Interviewer: Which surface does the binder cover? The target is a Fido domain-containing protein: MPFIFLTRPLIEQLHKMQIKRFGGSYGLRDEGSLESALARPINKARYGSDDIIELAAAYLFGLVKNHAFIDGNKRIAIVATAVFLMDNGHRIQTTDANLYSFVVAVAAGEIDEEGATHFLRDVCVPCSD

The starting minibinder is: MTREEERDEKRLEKMKRFFPEEYEEFAKSDDPELKRLLLKFFGAFQQLAGSAGDERLKRAYKKFKKL

The predicted pose of the binder on its target:
């Protein structure tokens, strides 16, 4: 069984936690936008992707661009992507500054999903003990 | 002690220092699902900070708050 996917309850719980900790307004702006962002990686895997990095990028890009939440869309996108990678034996290994610049660039429309995949491939490593 | 338990203990020690309110919620709870969620949340933050060092965790905190 190749991948552990994110669930909507998990993402909503993580969103609430990061809003509580870092500020902003709680709540979903658009339920369908969230469902679409969470479905895309699953569909990619169903149609033949075996690339954990491609799936992680799909999560990040969809959560950033779909604007499913009232606030904290960039924050939940990167938190969710980090959790997805950890659950599947990988982790992001780069500086906070590099990651900050990346997610801001995705939100600004400067990096498309293919570009996000290339970025994550460069900075993700397998977990080791 | 298992490898997972050792990792969880080290994460909890850092969580107590950096996310003290979340640590208190973890310590008070008898709900294993909530405990796991809190560990996942802090673990994600550590990963996003890109380092185990305290100064980098503090810097990442400020950047993360701006997102």
């Amino acid at each position: 069984m190749p991948f552990i996917f994110l669930t909507r309850p998990l993402i909503e719980q993580l969103h609430k936690m990061q809003i509580k900790r870092f500020g902003g307004s709680y709540g979903l702006r658009d339920e369908g936008s969230l469902e679409s962002a969470l479905a895309r990686p699953i569909n990619k895997a169903r149609y033949g992707s075996d690339d954990i990095i491609e799936l992680a990028a799909a999560y990040l890009f969809g959560l950033v661009k779909n604007h499913a939440f009232i606030d904290g869309n960039k924050r939940i996108a990167i938190v969710a992507t980090a959790v997805f990678l950890m659950d599947n034996g990988h982790r992001i290994q780069t500086t906070d500054a590099n990651l900050y610049s990346f997610v801001v660039a995705v939100a600004a429309g400067e990096i498309d999903e293919e570009g996000a995949t290339h970025f994550l491939r460069d900075v993700c490593v397998p977990c080791s003990d | 002690m298992t490898r997972e338990e050792e990792r969880d203990e080290k994460r909890l020690e850092k969580m107590k220092r950096f996310f003290p309110e979340e640590y208190e919620e973890f310590a008070k709870s008898d709900d294993p699902e909530l405990k796991r969620l809190l560990l996942k949340f802090f673990g994600a933050f550590q990963q996003l900070a890109g380092s185990a060092g305290d100064e980098r965790l503090k810097r990442a905190y400020k950047k993360f708050k701006k997102l």

Designer: It covers a mostly helical face, with hydrophobic target residues such as Met17, Phe22, Val79 and Leu99 among the charged Arg21, Asp87 and Asp96. Every structure and outcome here is a computer prediction, not a measurement.

Interviewer: I'm tempted to drop the candidate with L34I and L48I. Would that mean missing a better binder?

Designer: Yes, keep it; predicted binding improves, making it the current lead. Both sit in binder helix 3. Position 34 loses a marginal contact, while Ile48 stays against target Ile78, Val79 and Leu99 and trades Ala82 for Tyr100. Isoleucine may fit that hydrophobic patch better, though neither substitution is isolated.

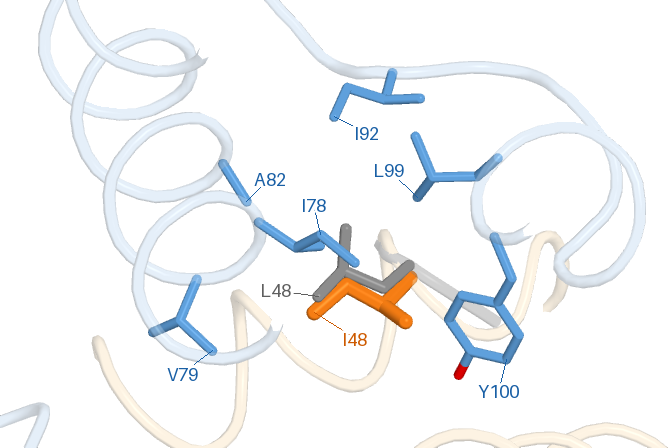
L48I near target Ile78, Val79, Leu99 and Tyr100, with the old side chain gray, the new one orange and target residues blue. Each close-up shows one of several predicted models, with close polar atoms joined by dashes; the text follows the consensus of the predictions, so the two can differ.

Interviewer: Compared with the current lead, does the F45L and K65V version bind better?

Designer: No, predicted binding declines sharply. In helix 3, Leu45 keeps target Phe22 but loses Val79. In helix 4, Val65 lacks the lysine's backbone hydrogen bond to target Arg75. The smaller side chains may leave this region underfilled.

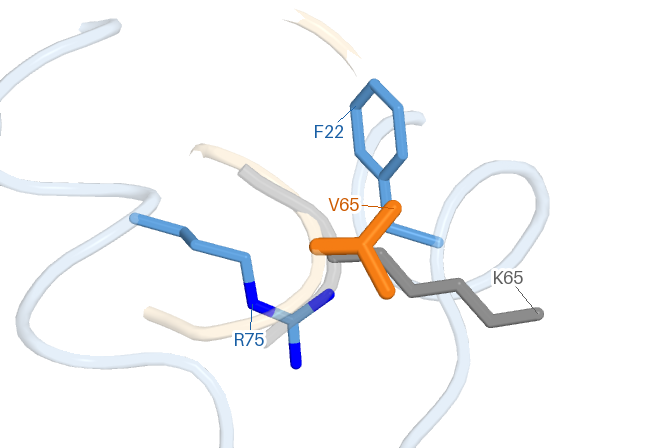
K65V beside target Phe22 and Arg75.

Interviewer: What would you expect E22D and L67V to do to binding?

Designer: Probably weaken it. Asp22, in helix 2, preserves the salt bridge to target Arg21. Val67, at the binder's tail, still meets target Lys74, Arg75 and Tyr100. Those contacts hardly explain the decline, although Ile48 loses target Val79 and two backbone hydrogen bonds disappear elsewhere.

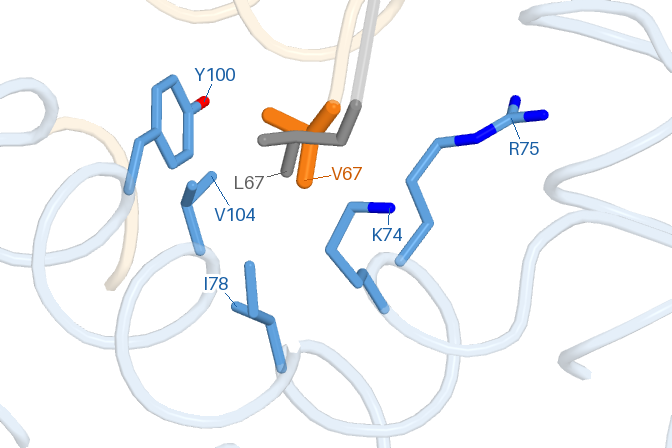
L67V among target Lys74, Arg75 and Tyr100.

Interviewer: Could Q47M and F64Y give the binder a tighter hold?

Designer: No, the predicted hold stays similar, so neither is adopted here. Met47, in helix 3, exchanges hydrogen bonds to the target backbone for wider packing that includes Met86 and Ile92. Tyr64, in helix 4, keeps the ring's contacts and adds hydrogen bonds to target Gln18 and Arg75, without evident net benefit.

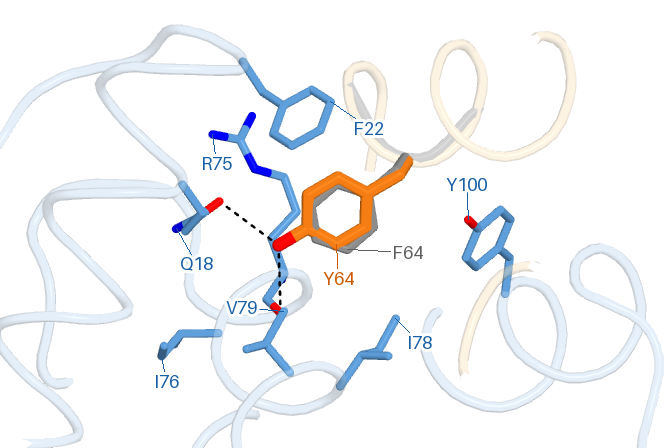
F64Y with target Gln18, Phe22, Arg75, Val79 and Tyr100.

Interviewer: Say what F45E and Y61V do to the interaction.

Designer: They loosen it greatly in the model. Glu45 hydrogen-bonds to target Gln18 but gives up Phe22 and Val79, while Val61, in helix 4, still touches Phe22. Putting a charge where a ring met hydrophobic residues is probably costly.

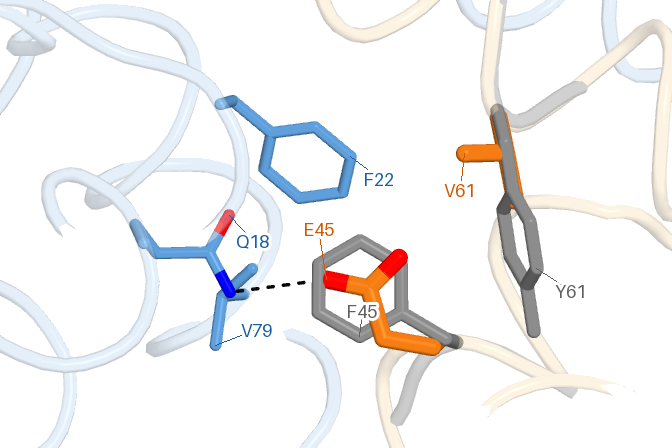
F45E and Y61V near target Gln18, Phe22 and Val79.

Interviewer: Would dropping G50T and K65Y mean missing a better binder?

Designer: No, drop them; predicted binding falls steeply, with no reliable placement on the target. Loop residue Gly50 has no stable contact, whereas Lys65 meets target Phe22 and Arg75. The loop may need glycine's flexibility, or the tyrosine may fit poorly.

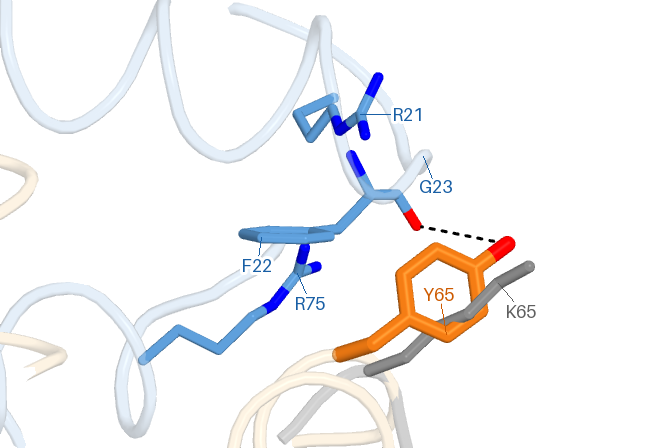
K65Y near target Arg21, Phe22 and Arg75.

Interviewer: Do F18L and F64I improve on the current lead?

Designer: No, computed binding is far worse. In helix 1, position 18 loses its backbone hydrogen bond to target Arg21. Ile64 retains target Phe22 and Arg75 but loses Val79 and Tyr100. Branching close to the backbone may suit this site poorly.

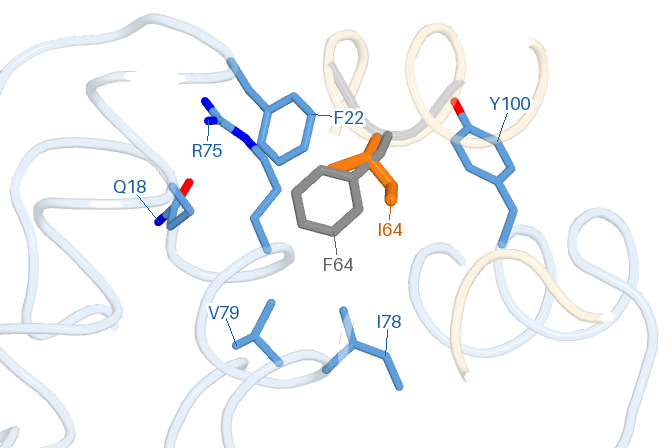
F64I among target Phe22, Arg75, Val79 and Tyr100.

Interviewer: What do you expect from Q47M with K63L?

Designer: Probably stronger binding, and this becomes the current lead. Met47 again packs against target Ala82, Met86, Arg91 and Ile92. Leu63, in helix 4, replaces a salt bridge to target Asp96 with packing and keeps Tyr100. Nonpolar contact seems to suit these sites, but Q47M earlier brought no gain alongside F64Y, so its share is uncertain.

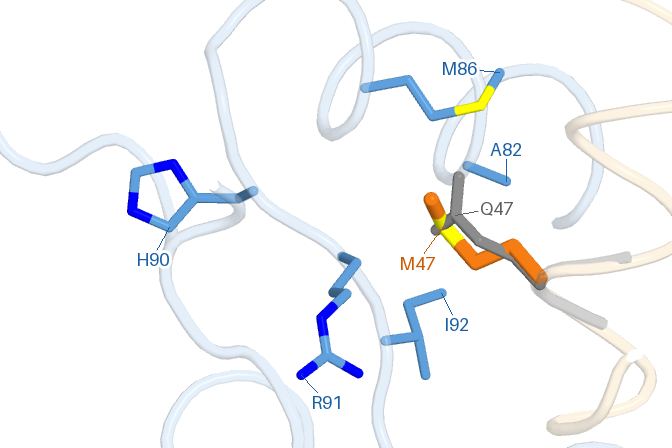
Q47M against target Ala82, Met86, Arg91 and Ile92.

Interviewer: Could E21L and R56P tighten the hold?

Designer: No, the modelled hold is much looser. Leucine in helix 2 cannot keep binder Glu21's salt bridge to target Arg21. Position 56 only grazes target Asp96 either way, but proline could disturb helix 4.

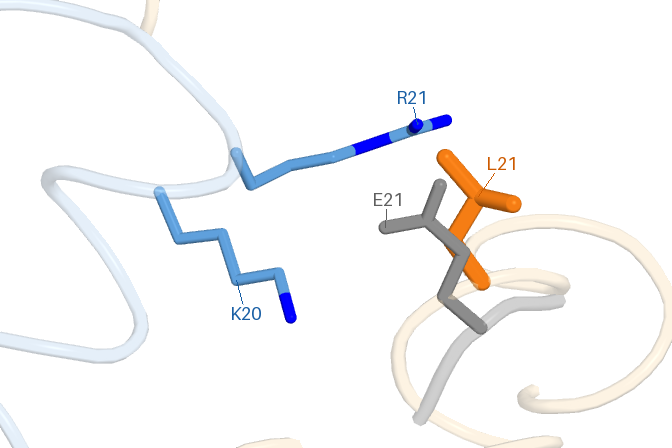
E21L near target Lys20 and Arg21.

Interviewer: Say what A44L and L63F do.

Designer: They loosen the predicted interaction severely, leaving no trustworthy bound arrangement. Ala44, in helix 3, lies just off target Val79, Ala82, Val83 and Met86, and Leu63 rests on Asp96 and Tyr100. Either larger replacement could crowd the interface.

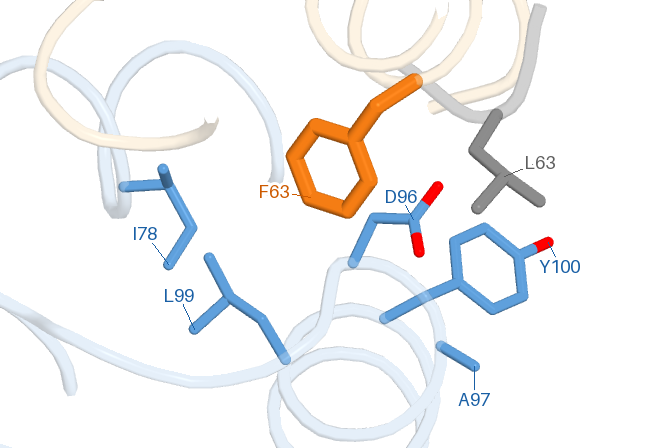
L63F near target Asp96, Leu99 and Tyr100.

Interviewer: I'm tempted to drop F41L and K66A. Would I lose a better binder?

Designer: No, predicted binding declines heavily. Phe41, in helix 3, spans target Leu14, Met17, Gln18 and Arg21; leucine reaches only Met17 and Val79. Position 66, in helix 4, merely brushes target Tyr100 in both versions, so losing the broad ring is the likelier cause.

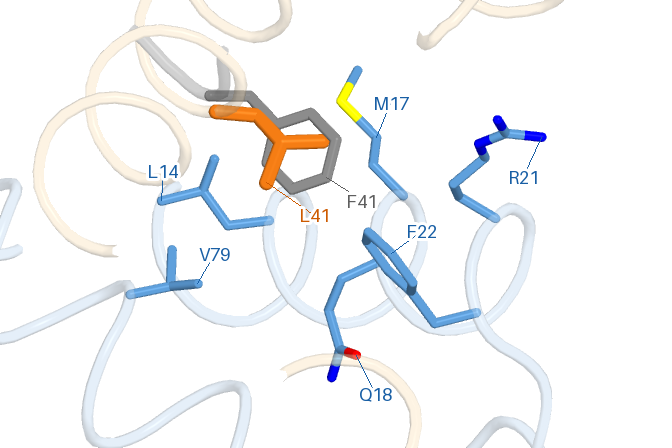
F41L among target Leu14, Met17, Gln18, Arg21 and Val79.

Interviewer: Does the A44R and I48A version bind better than the current lead?

Designer: No, it is predicted to bind far worse, and its position is uncertain. Arginine brings bulk and charge to a close hydrophobic spot, while alanine removes most of the side chain that meets target Ile78, Val79, Ala82 and Leu99. Either could be responsible.

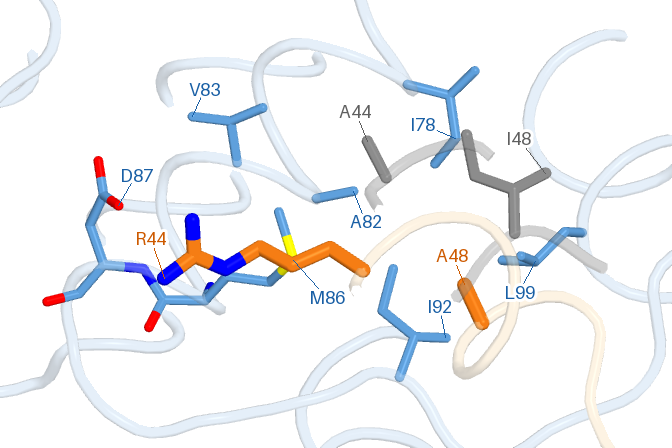
I48A and A44R, laid onto the earlier design's pose, near target Ile78, Ala82, Met86 and Leu99.

Interviewer: What should R56Q and L67K do to binding strength?

Designer: Probably weaken it a great deal. Position 56 remains peripheral. Leu67 nestles against target Lys74, Arg75 and Tyr100, but lysine only skims the last two. Its positive charge may be unwelcome beside two basic residues.

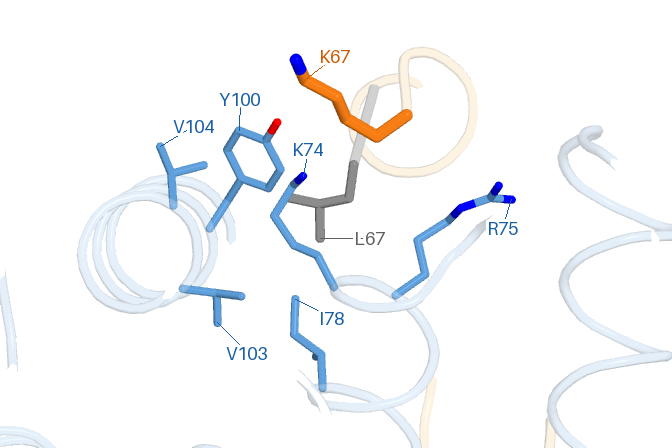
L67K near target Lys74, Arg75 and Tyr100.

Interviewer: Could F19A and L67N give a tighter hold?

Designer: No, a much looser one is predicted. Alanine at loop position 19 loses the ring's contacts with target Arg21 and Phe22, and Asn67 only brushes target Gly72 and Lys74. Both remove hydrophobic packing, which plausibly explains the loss.

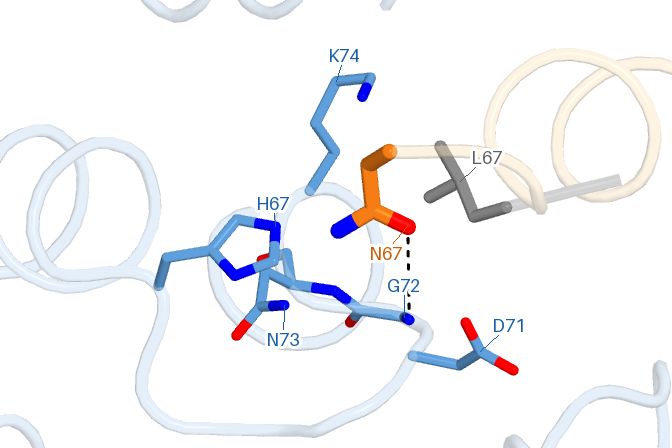
L67N near target Gly72 and Lys74, with the old binder laid onto the new pose.

Interviewer: Say how A60M and L67D affect the interaction.

Designer: They loosen it drastically in the model, and no dependable pose emerges. Ala60, in helix 4, sits against target Asp96, where methionine may not fit. Aspartate might seem suited to target Lys74 and Arg75, but leucine probably uses their nonpolar stems, which a short acid covers poorly.

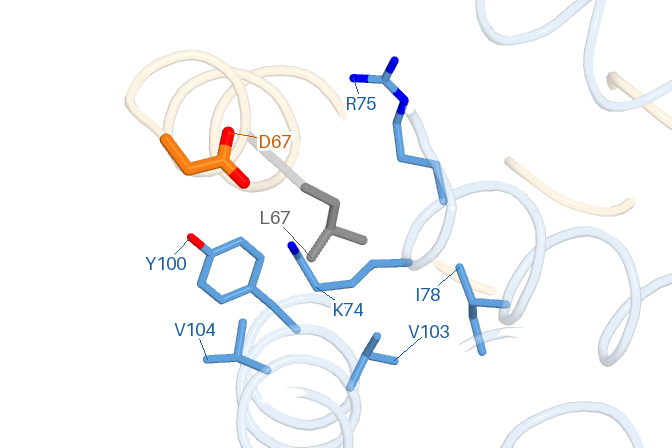
L67D, laid onto the earlier design's pose, near target Lys74, Arg75 and Tyr100.

Interviewer: If I drop F26Y and F64M, do I miss a better binder?

Designer: Yes, keep them; predicted binding improves, and this is now the current lead. Position 26, in helix 2, has no lasting target contact before or after. Met64 keeps target Phe22 and Arg75, loses Ile78 and Val79, and adds a backbone hydrogen bond to Arg75. Binder Tyr61 gains one to target Arg21's backbone. Methionine's flexibility may help, but Tyr26 could contribute indirectly.

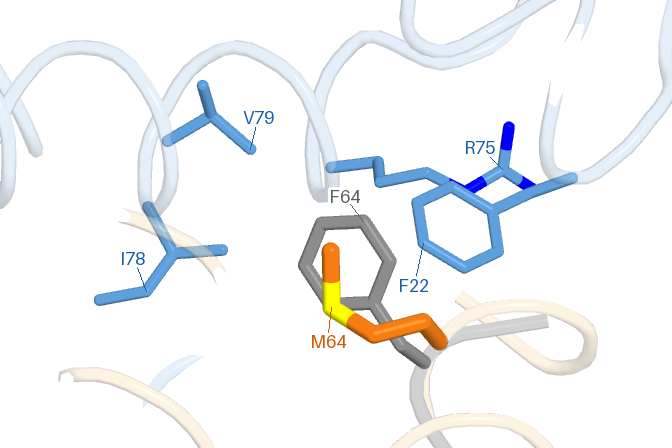
F64M with target Phe22, Arg75, Ile78 and Val79.

Interviewer: Against the current lead, do F19M and K40L improve binding?

Designer: No, computed binding declines. Met19 retains target Arg21 but loses Phe22. Leu40, in helix 3, keeps target Val83 but forfeits the salt bridge to Asp87. Binder Arg36 picks up that bridge, apparently without fully compensating.

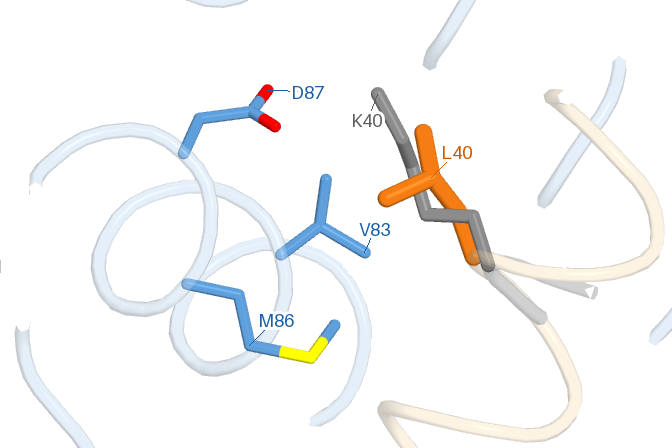
K40L beside target Val83, Met86 and Asp87.

Interviewer: What would you expect of E6R and L37A?

Designer: Probably no change in binding, so the current lead stays. Position 6, in helix 1, makes no steady target contact with either charge. Ala37, in helix 3, loses target Leu14 but still meets Gln13 and Met17, suggesting that bulk is dispensable there.

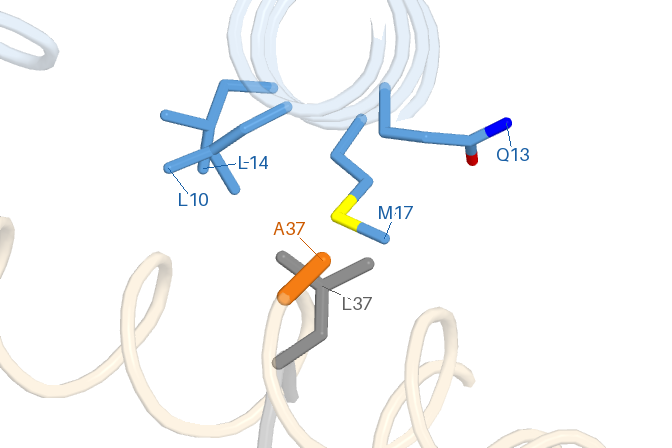
L37A near target Gln13, Leu14 and Met17.

Interviewer: Could F18Y and E25F tighten the hold?

Designer: No, the predicted hold is looser. Position 18 only grazes target Arg21 with either ring, and Phe25, in helix 2, loses glutamate's faint contact with target Lys20. Elsewhere, Lys40 loses target Val83 and Ile48 loses Ala82, but the direct contacts explain little.

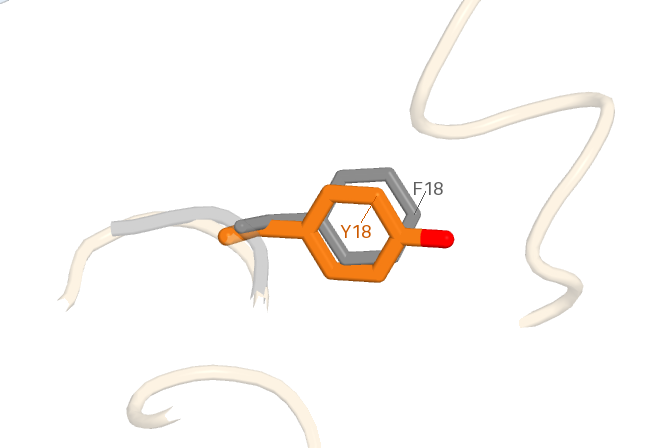
F18Y, with no target residue close enough to be drawn.

Interviewer: Which design comes out best overall?

Designer: The one carrying F26Y, L34I, Q47M, L48I, K63L and F64M, predicted to bind far better than the start: MTREEERDEKRLEKMKRFFPEEYEEYAKSDDPEIKRLLLKFFGAFQMIAGSAGDERLKRAYKLMKKL

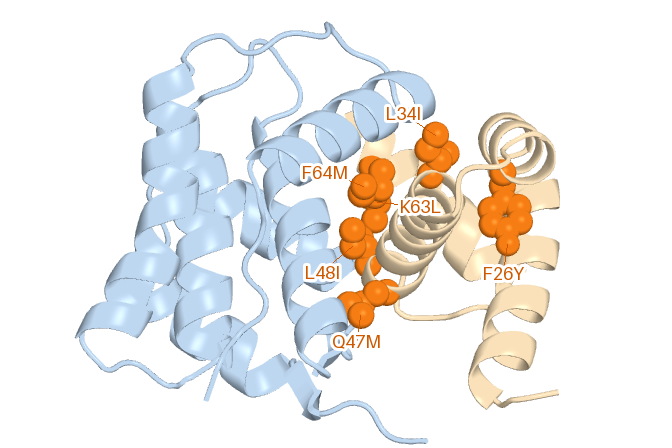
The whole final complex, with the target pale blue, the binder pale orange and side chains that differ from the start as orange spheres.

Interviewer: What does this target want from a binder?

Designer: Since substitutions come in pairs, individual preferences are inferences. The predictions favor hydrophobic packing from binder helices 3 and 4: aromatic Phe41 over target Leu14 and Met17, Phe45 against Phe22, Met47 by Met86 and Ile92, and Ile48 on the Ile78, Val79 and Leu99 patch. They also favor Leu63 beside target Tyr100, Met64 against Phe22 and Arg75, and Leu67 along Lys74 and Arg75.

Around that core, they favor binder Phe19 and Tyr61 by target Arg21 and Phe22, Lys65 beside Phe22, acidic Glu21 and Glu22 facing Arg21, and basic Lys40 facing Asp87. They disfavor enlarging binder Ala44 or Ala60, shrinking the rings at 19, 41 or 45, and putting a polar or charged side chain at 67.